# Fitting an antibody to a Clostridium DUF3892 protein

The surface this antibody Fv covers on its target, a DUF3892 domain-containing protein from Clostridium, spans a loop near the N-terminus, an acidic stretch of loop and strand, and one side of a helix. All structures and effects described here come from comparing computed models, not from measurement.

Target: MYIDQTFAHTIVGVVRDEQGEIAAYKLENGEIVSKEEAVTLAKQSAIKGVSVGVSKLGEEFLKSLPDNDINNNLQNLPVVEREDINKQ

Starting antibody: VH: EVQLVQSGAEVKKPGSSVKVSCKASGYTFSGRLISWVRQAPGQGLEWMGVIYALLGRTNYAQKFQGRVTITADESTSTAYMELSSLRSEDTAVYYCARLDRIVSYYLAYWGQGTLVTVSS VL: NFMLTQPHSVSESPGKTVTISCTRSSGSIDRGSVQWYQQRPGSAPTTVIYEANKRPSGVPDRFSGSIDSSSNSASLTISGLKTEDEADYYCQSVENSNLYFVFGGGTKLTVL

Structure prediction before any mutation:
Amino acid sequence: MYIDQTFAHTIVGVVRDEQGEIAAYKLENGEIVSKEEAVTLAKQSAIKGVSVGVSKLGEEFLKSLPDNDINNNLQNLPVVEREDINKQ
Amino acid sequence: EVQLVQSGAEVKKPGSSVKVSCKASGYTFSGRLISWVRQAPGQGLEWMGVIYALLGRTNYAQKFQGRVTITADESTSTAYMELSSLRSEDTAVYYCARLDRIVSYYLAYWGQGTLVTVSS
Amino acid sequence: NFMLTQPHSVSESPGKTVTISCTRSSGSIDRGSVQWYQQRPGSAPTTVIYEANKRPSGVPDRFSGSIDSSSNSASLTISGLKTEDEADYYCQSVENSNLYFVFGGGTKLTVL
């Protein structure tokens, strides 16, 4: 099935919790979206370069699609500064 | 705080074009999406198109494809909607509206509307 | 491209409950978020429900929204009807990947 992603968003940063796990994502326009919101967008094909995975415990999460672009790897994205989070 | 202020009412002849402006304030202009929606007298809301200025992207309703052009000027924080080849059935109030957060996809902020009357 | 179909009008008495339907013609109602707007005469629309069932700040909790996947529809329910609820109501959805917006035809709510 072909899905047009012309308006799809790009994740440019991550927010990590106290355990170092990804808690939220920053989009190209500066918006911070929760993990749940990001999964919803990904299921709607609204985020480039990701798919939705399911953990052993049934939790949905984003994972990078394989494309050899290191900038698309979610684990390599910059950590969003606390100041930028408060701007939301 | 978010405001969308539109240009004033216009009277146009069939076959001409109209360009309605929408000046935005209270937010980072390029980072939010602006849609244009019209409403003919006594009729429902009709989506015309959207612009995402940050990425330079537009999409238009199929009905208006080829007649509508939506643009933005970041330096003035102003979006424009131009509709060409006007007909009497294009008489309507034209609204600009900004999406809330991208994830919400709802038109949270509306301009005051611009009446465009197409008559001979 | 899809259409959203609403009843042309509904009416009900103050204090009662009304439900306005919004049926999607093709593709699943679950593919895009669903919004509901209220429009009073002479005014721009305002949002009463977003993302199918969420209320913006300031919208009373007597407004609620739901999705029925089996009938491919969304519903706006207004309980405890007040005369100020008399307005036109529009559903709206989106094809999120290309941001193609669709409005329903609108429903005139009369509170008798």

Numbering runs sequentially along each chain. Antibody residues are marked VH or VL, and unmarked residues belong to the target. Each variant is built on and compared with the baseline, the best design so far.

## Variant 1

This variant puts tyrosine in place of VH Leu55, arginine in place of VH Ile102 and glutamine in place of VL Gly32. The isoleucine rests against His9 and hydrogen-bonds through its backbone to Glu31; the other two only graze the target.

The verdict on this variant: it is predicted to bind worse, so the baseline stays. No reliable bound arrangement emerges, leaving no contacts to explain the loss.

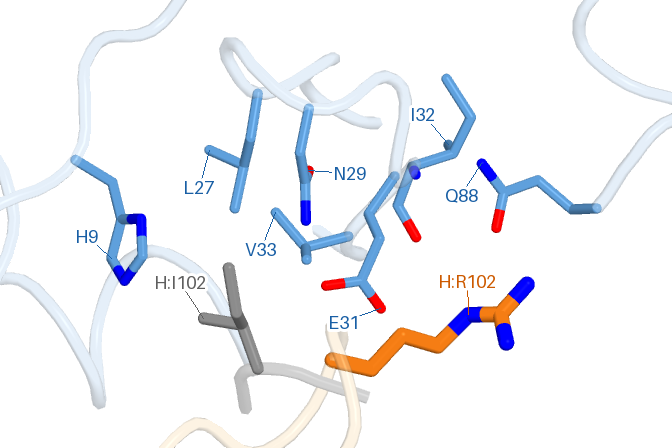
Arginine (orange) in place of VH Ile102 (gray), overlaid on the earlier pose, with target residues including His9 and Glu31 in blue. Dashes in these pictures mark polar contacts in a single prediction; the text goes by what most predictions agree on, which may be fewer bonds.

## Variant 2

Here we have lysine in place of VH Arg57, tyrosine in place of VL Gly32 and arginine in place of VL Ser97. VH Arg57 lies against Phe7, near the similarly charged Lys48. The glycine grazes Gln44, while the serine touches Ser45 and hydrogen-bonds to the Asp4 backbone.

The predicted change in binding is an increase, and all three mutations enter the baseline. VH Lys57 meets Thr6 and Phe7, whereas neither new VL residue makes firm contact. Less repulsion from Lys48 may contribute, though no mutation is isolated.

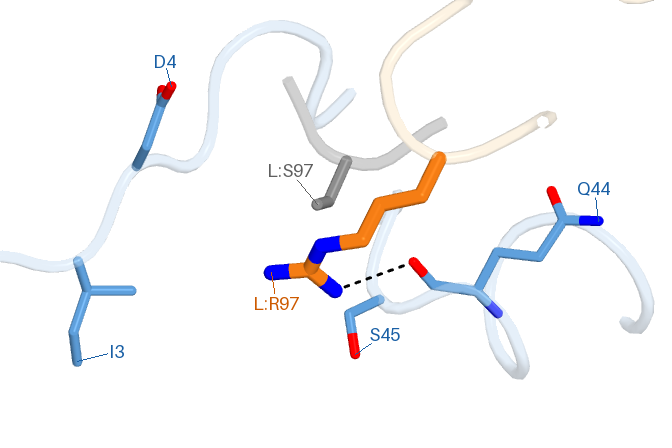
Arginine in place of VL Ser97, with Asp4, Gln44 and Ser45.

## Variant 3

CDR-H2 receives alanine in place of VH Val50, tryptophan in place of VH Tyr52 and proline in place of VH Leu54. The valine brushes Phe7, the tyrosine leans on Phe7 and hydrogen-bonds to Glu28, and the leucine covers Glu28 and Asn29.

With these mutations, the antibody is expected to grip the target less well, and they are dropped. Tryptophan reaches His9 and Asn29 but makes no bond to Glu28, while alanine and proline find no lasting partner. The lost bond and packing plausibly cost more than the larger ring supplies.

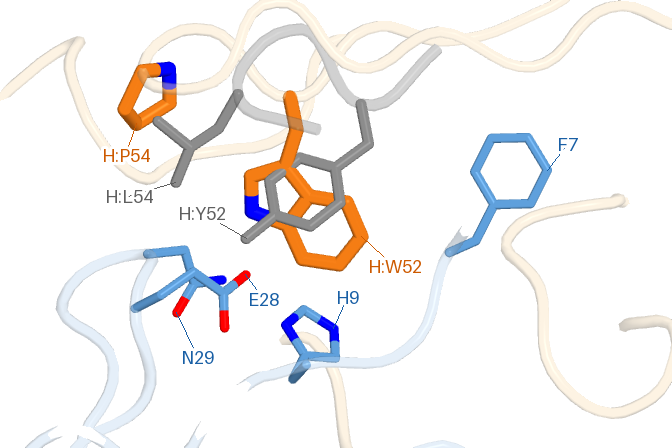
Tryptophan in place of VH Tyr52 and proline in place of VH Leu54, with Phe7, His9, Glu28 and Asn29.

## Variant 4

Next come valine in place of VH Arg32, serine in place of VH Tyr52 and tryptophan in place of VH Tyr105. The arginine forms a salt bridge with Glu31, VH Tyr52 engages Phe7 and Glu28, and VH Tyr105 skims Leu41 and Gln44.

In summary, predicted binding moves sharply downward, and the baseline stands. The model cannot place the antibody reliably. Serine is probably too short to do tyrosine's job, but any of the three mutations could contribute.

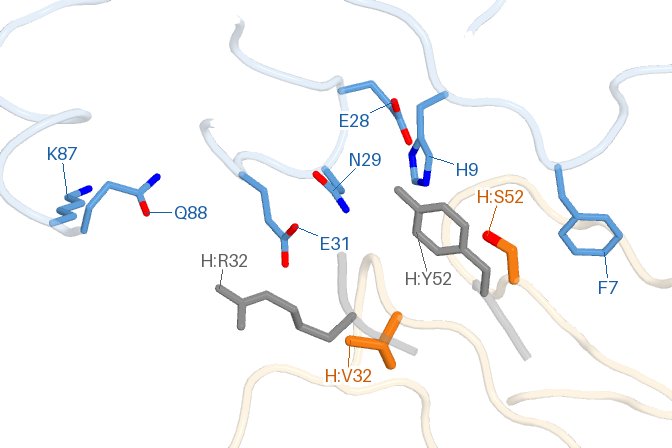
Serine in place of VH Tyr52 and valine in place of VH Arg32, with Phe7, Glu28 and Glu31.

## Variant 5

This variant has proline in place of VH Lys57, which touches Thr6 and Phe7, and leucine in place of VH Ile102, which sits against His9 and Glu31.

Here is how the pair fares: it is predicted to bind far worse and is discarded. There is no dependable pose to inspect. Proline may distort CDR-H2 by restricting its backbone, and leucine's different branching may fit less well.

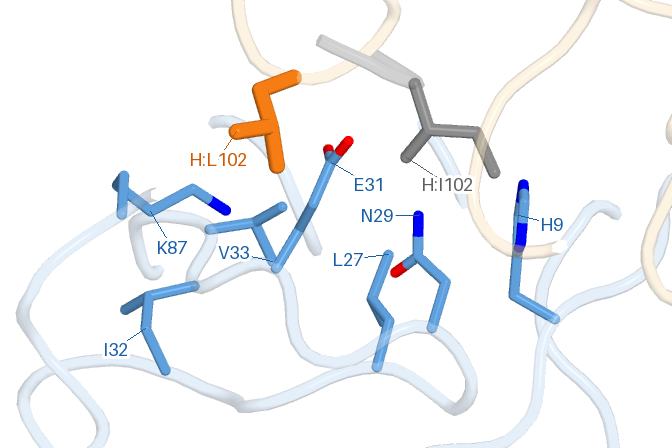
Leucine in place of VH Ile102, overlaid on the earlier pose, with His9, Leu27 and Glu31.

## Variant 6

CDR-H1 takes aspartate in place of VH Thr28, which has no stable contact, and glycine in place of VH Arg32, the salt-bridge partner of Glu31.

The computed change in binding is essentially none, so the baseline is kept. Neither new residue holds the target. The salt bridge therefore looks dispensable here, perhaps because water competes well for surface charges. This shifts suspicion in variant 4 toward the two tyrosine replacements.

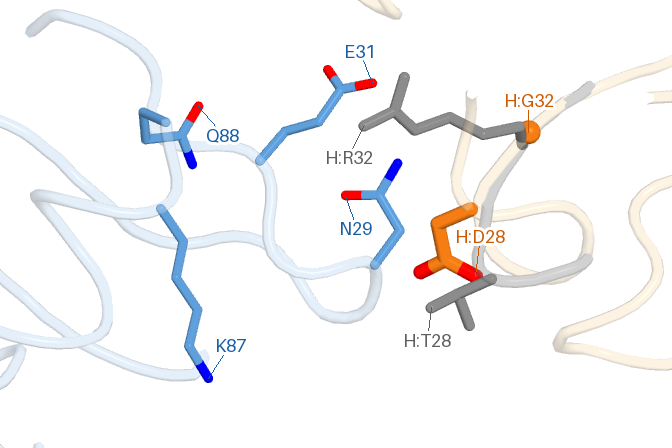
Glycine in place of VH Arg32 and aspartate in place of VH Thr28, with Asn29, Glu31 and Gln88.

## Variant 7

Now we have alanine in place of VH Lys57 and isoleucine in place of VL Arg97. The lysine contacts Thr6 and Phe7; the arginine only brushes Asp4, Phe7, Gln44 and Ser45.

With this pair, the modelled antibody grips the target better, making a new baseline. Alanine keeps both of lysine's partners, and isoleucine settles against Gln44. Elsewhere, VH Leu55 reaches Phe7 and VH Tyr105 hydrogen-bonds to Gln44. Trading two long, charged side chains for compact nonpolar ones may let the surfaces sit closer.

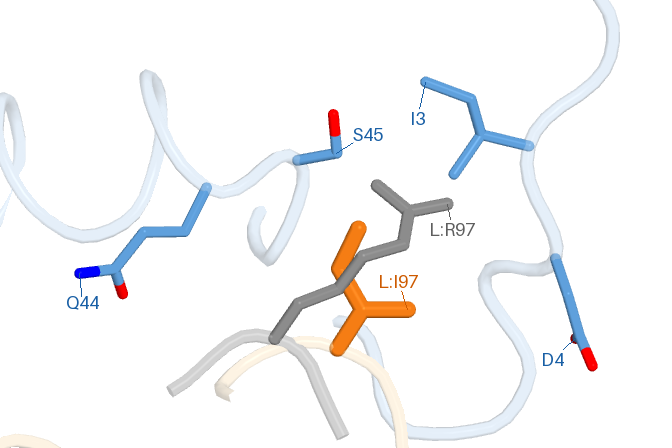
Isoleucine in place of VL Arg97, with Asp4, Gln44 and Ser45.

## Variant 8

The mutations are tyrosine in place of VH Ile102, phenylalanine in place of VH Val103 and leucine in place of VL Asn96. The isoleucine holds His9 and Glu31, the valine rests on Glu37 and Leu41, and the asparagine has no consistent partner.

The direction of predicted binding is steeply downward, and nothing is kept. The antibody shifts: tyrosine moves to Glu37, phenylalanine scarcely reaches the helix, and leucine meets Ile3 and Asp4. The backbone bond to Glu31 disappears. The two rings are probably too bulky for the original fit.

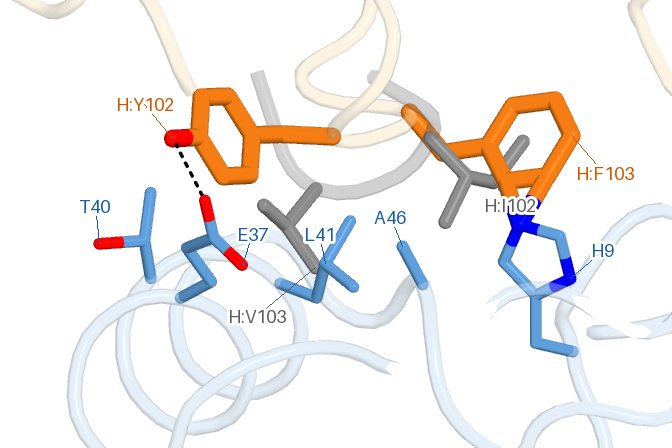
Tyrosine in place of VH Ile102 and phenylalanine in place of VH Val103, with the old antibody overlaid on the new pose beside His9, Glu37 and Leu41.

## Variant 9

This variant carries leucine in place of VH Tyr52 and serine in place of VH Leu54. The tyrosine contacts Phe7 and His9 and hydrogen-bonds to Glu28; VH Leu54 lies over Glu28 and Asn29.

The verdict here: predicted binding is far worse, so the baseline holds. No trustworthy pose results. As in variant 3, these positions change together, suggesting that at least one matters without showing which.

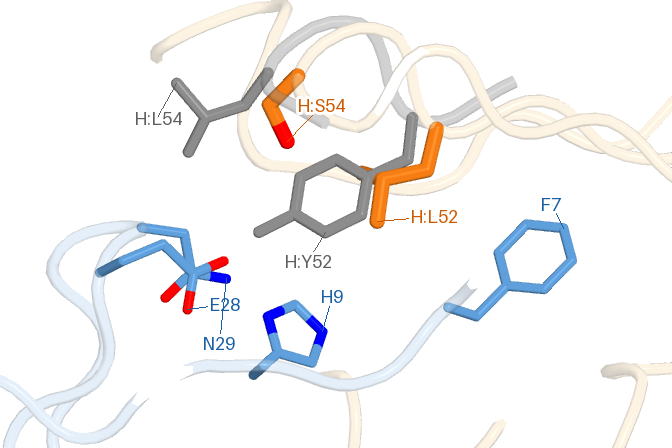
Leucine in place of VH Tyr52 and serine in place of VH Leu54, with Phe7, His9, Glu28 and Asn29.

## Variant 10

Lysine returns in place of VH Ala57 and serine in place of VL Ile97, alongside leucine in place of VH Ile102. The alanine touches Thr6 and Phe7, VL Ile97 touches Gln44, and VH Ile102 meets His9 and Glu31.

The expected change in binding is a decrease, leaving the baseline unchanged. Serine hydrogen-bonds to the backbones of Asp4 and Phe7, but VH Leu33, VH Val50 and VH Leu55 all lose Phe7, which may outweigh those bonds. Leucine preserves the backbone bond to Glu31, hinting that proline added to the larger loss in variant 5.

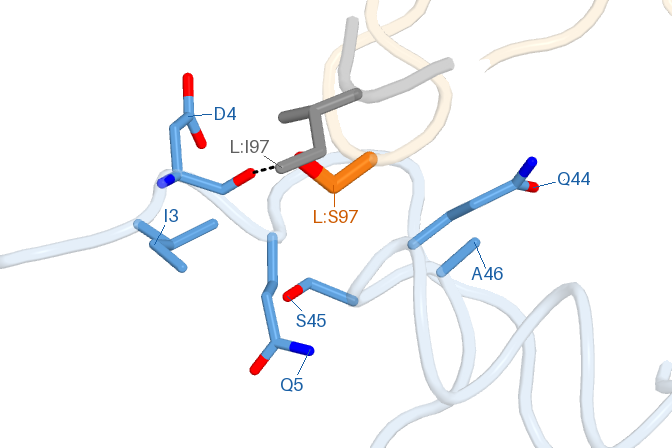
Serine in place of VL Ile97, with Asp4, Gln44 and Ser45.

## Variant 11

Here we have alanine in place of VH Leu33, lysine in place of VH Leu55 and tyrosine in place of VH Asp100. Both leucines lean on Phe7, while the aspartate grazes Glu31.

With this trio, the antibody is predicted to grip better, and it becomes the baseline. Only the lysine makes steady contact, hydrogen-bonding to the Ala8 backbone and lying along Glu28, despite nearby Lys48. VH Tyr27 also gains Gln88, and VH Ile102 gains Leu41. Adding a positive charge and removing a negative one may suit this acidic patch, though the credit cannot be divided.

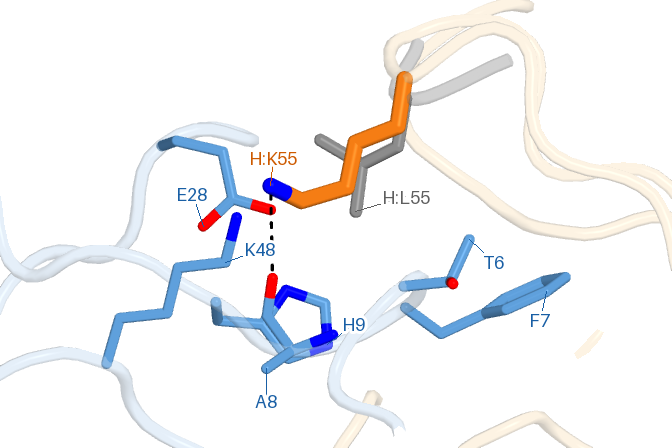
Lysine in place of VH Leu55, with Ala8, Glu28 and Lys48.

## Variant 12

The light chain takes aspartate in place of VL Tyr32, which now rests on Gln44, and arginine in place of VL Leu99, which presses against Phe7.

In short, computed binding heads far downward, and both mutations are dropped. Without a credible pose the reason is uncertain, but charged groups are costly to bury and would probably replace this packing poorly.

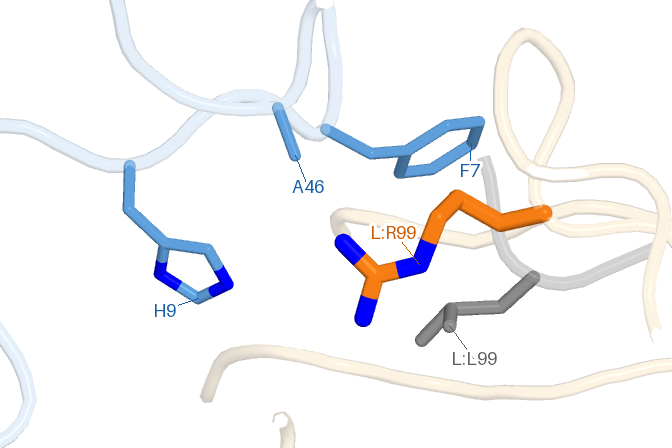
Arginine in place of VL Leu99, with Phe7, His9 and Ala46.

## Variant 13

This variant puts glutamine in place of VH Arg98, alanine in place of VL Ile97 and serine in place of VL Asn98. The arginine skims Gln88, and the isoleucine now contacts Gln5, Ala8, Gln44 and Ala46. The asparagine hydrogen-bonds to Asp4 and to the backbones of Asp4 and Phe7.

Here is the result: the variant is predicted to bind worse and is set aside. Alanine retains only Ala46, serine touches Phe7 without the hydrogen bonds, and glutamine has no stable partner. The shorter VL side chains likely lack the necessary reach.

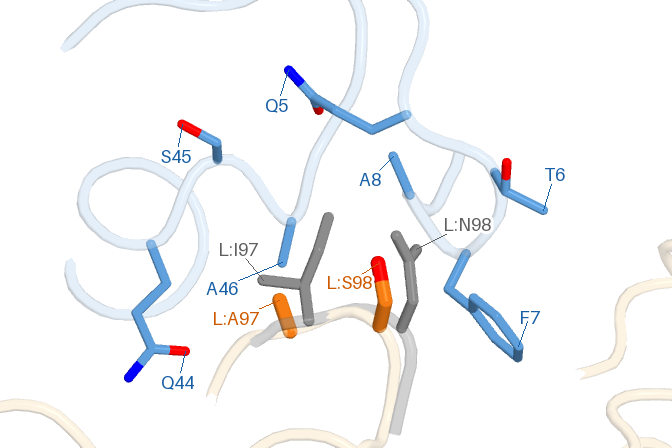
Alanine in place of VL Ile97 and serine in place of VL Asn98, with Gln5, Phe7, Gln44 and Ala46.

## Variant 14

Next are arginine in place of VH Ala57, glutamine in place of VH Leu99 and serine in place of VL Ile97. The alanine touches Phe7, the leucine has no steady contact, and the isoleucine spans the N-terminal loop and helix end.

The modelled change in binding is a decrease, so the baseline remains. Arginine contacts Thr6 and Phe7, and glutamine finds no partner. Serine again bonds to the loop's backbone, but neither it nor VH Tyr105 holds Gln44. Those extra bonds apparently fail to compensate.

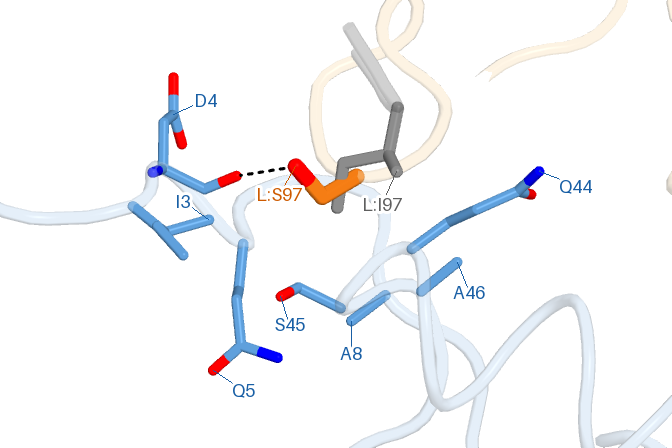
Serine in place of VL Ile97, with Asp4, Gln5, Gln44 and Ser45.

## Variant 15

This variant has leucine in place of VH Arg98, which brushes Gln88, and methionine in place of VL Asn98, which hydrogen-bonds to Asp4 and Phe7.

With these mutations, the predicted grip is weaker, and neither is kept. Methionine lies along Asp4, Thr6 and Phe7 without hydrogen bonds, a plausible cost. However, leucine makes no lasting contact and VH Tyr27 loses Gln88, as in variant 13, so replacing VH Arg98 may also matter.

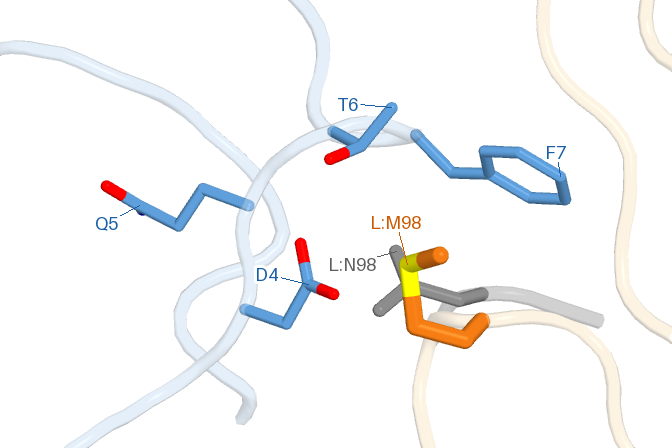
Methionine in place of VL Asn98, with Asp4, Gln5, Thr6 and Phe7.

## The resulting design

Variant 11 is the best overall. It is predicted to bind far better than the starting antibody, with moderate confidence in the modelled interface. Its accumulated mutations are VH Ala33, VH Lys55, VH Ala57, VH Tyr100, VL Tyr32 and VL Ile97.

Final antibody: VH: EVQLVQSGAEVKKPGSSVKVSCKASGYTFSGRAISWVRQAPGQGLEWMGVIYALKGATNYAQKFQGRVTITADESTSTAYMELSSLRSEDTAVYYCARLYRIVSYYLAYWGQGTLVTVSS VL: NFMLTQPHSVSESPGKTVTISCTRSSGSIDRYSVQWYQQRPGSAPTTVIYEANKRPSGVPDRFSGSIDSSSNSASLTISGLKTEDEADYYCQSVENINLYFVFGGGTKLTVL

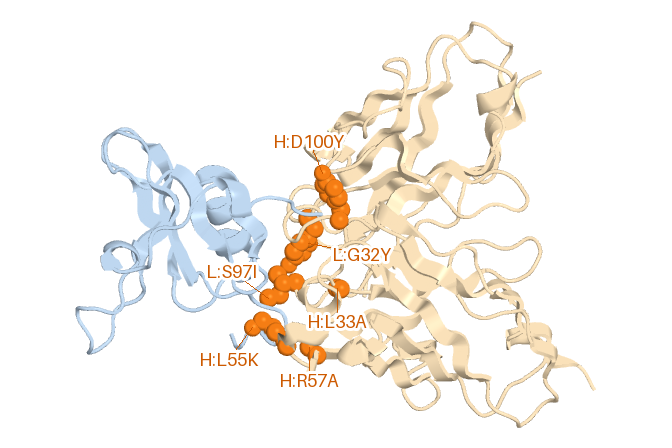
The final complex, with the target pale blue, the antibody pale orange and side chains that differ from the start as orange spheres.

## What this target wants

The predictions favor mostly nonpolar packing around Phe7, including leucine at VL 99 and a small residue at VH 57. Tyrosine at VH 52 links Phe7 and His9 to Glu28, with leucine beside it at VH 54. The acidic patch accommodates lysine at VH 55 and arginine at VH 101, although the latter is untested and the VH Arg32 salt bridge appears optional.

Along the strand and helix, the models favor compact, branched side chains: isoleucine at VH 102 and valine at VH 103. They also favor tyrosines at VH 105 and VL 32 against Gln44, isoleucine at VL 97 between helix and loop, and asparagine at VL 98 bonding to the loop's backbone.

They argue against prolines in CDR-H2, paired aromatic rings at VH 102 and VH 103, small residues at VL 97, and charges at VL 32 and VL 99. Because every variant combines mutations, each single-position preference remains an inference.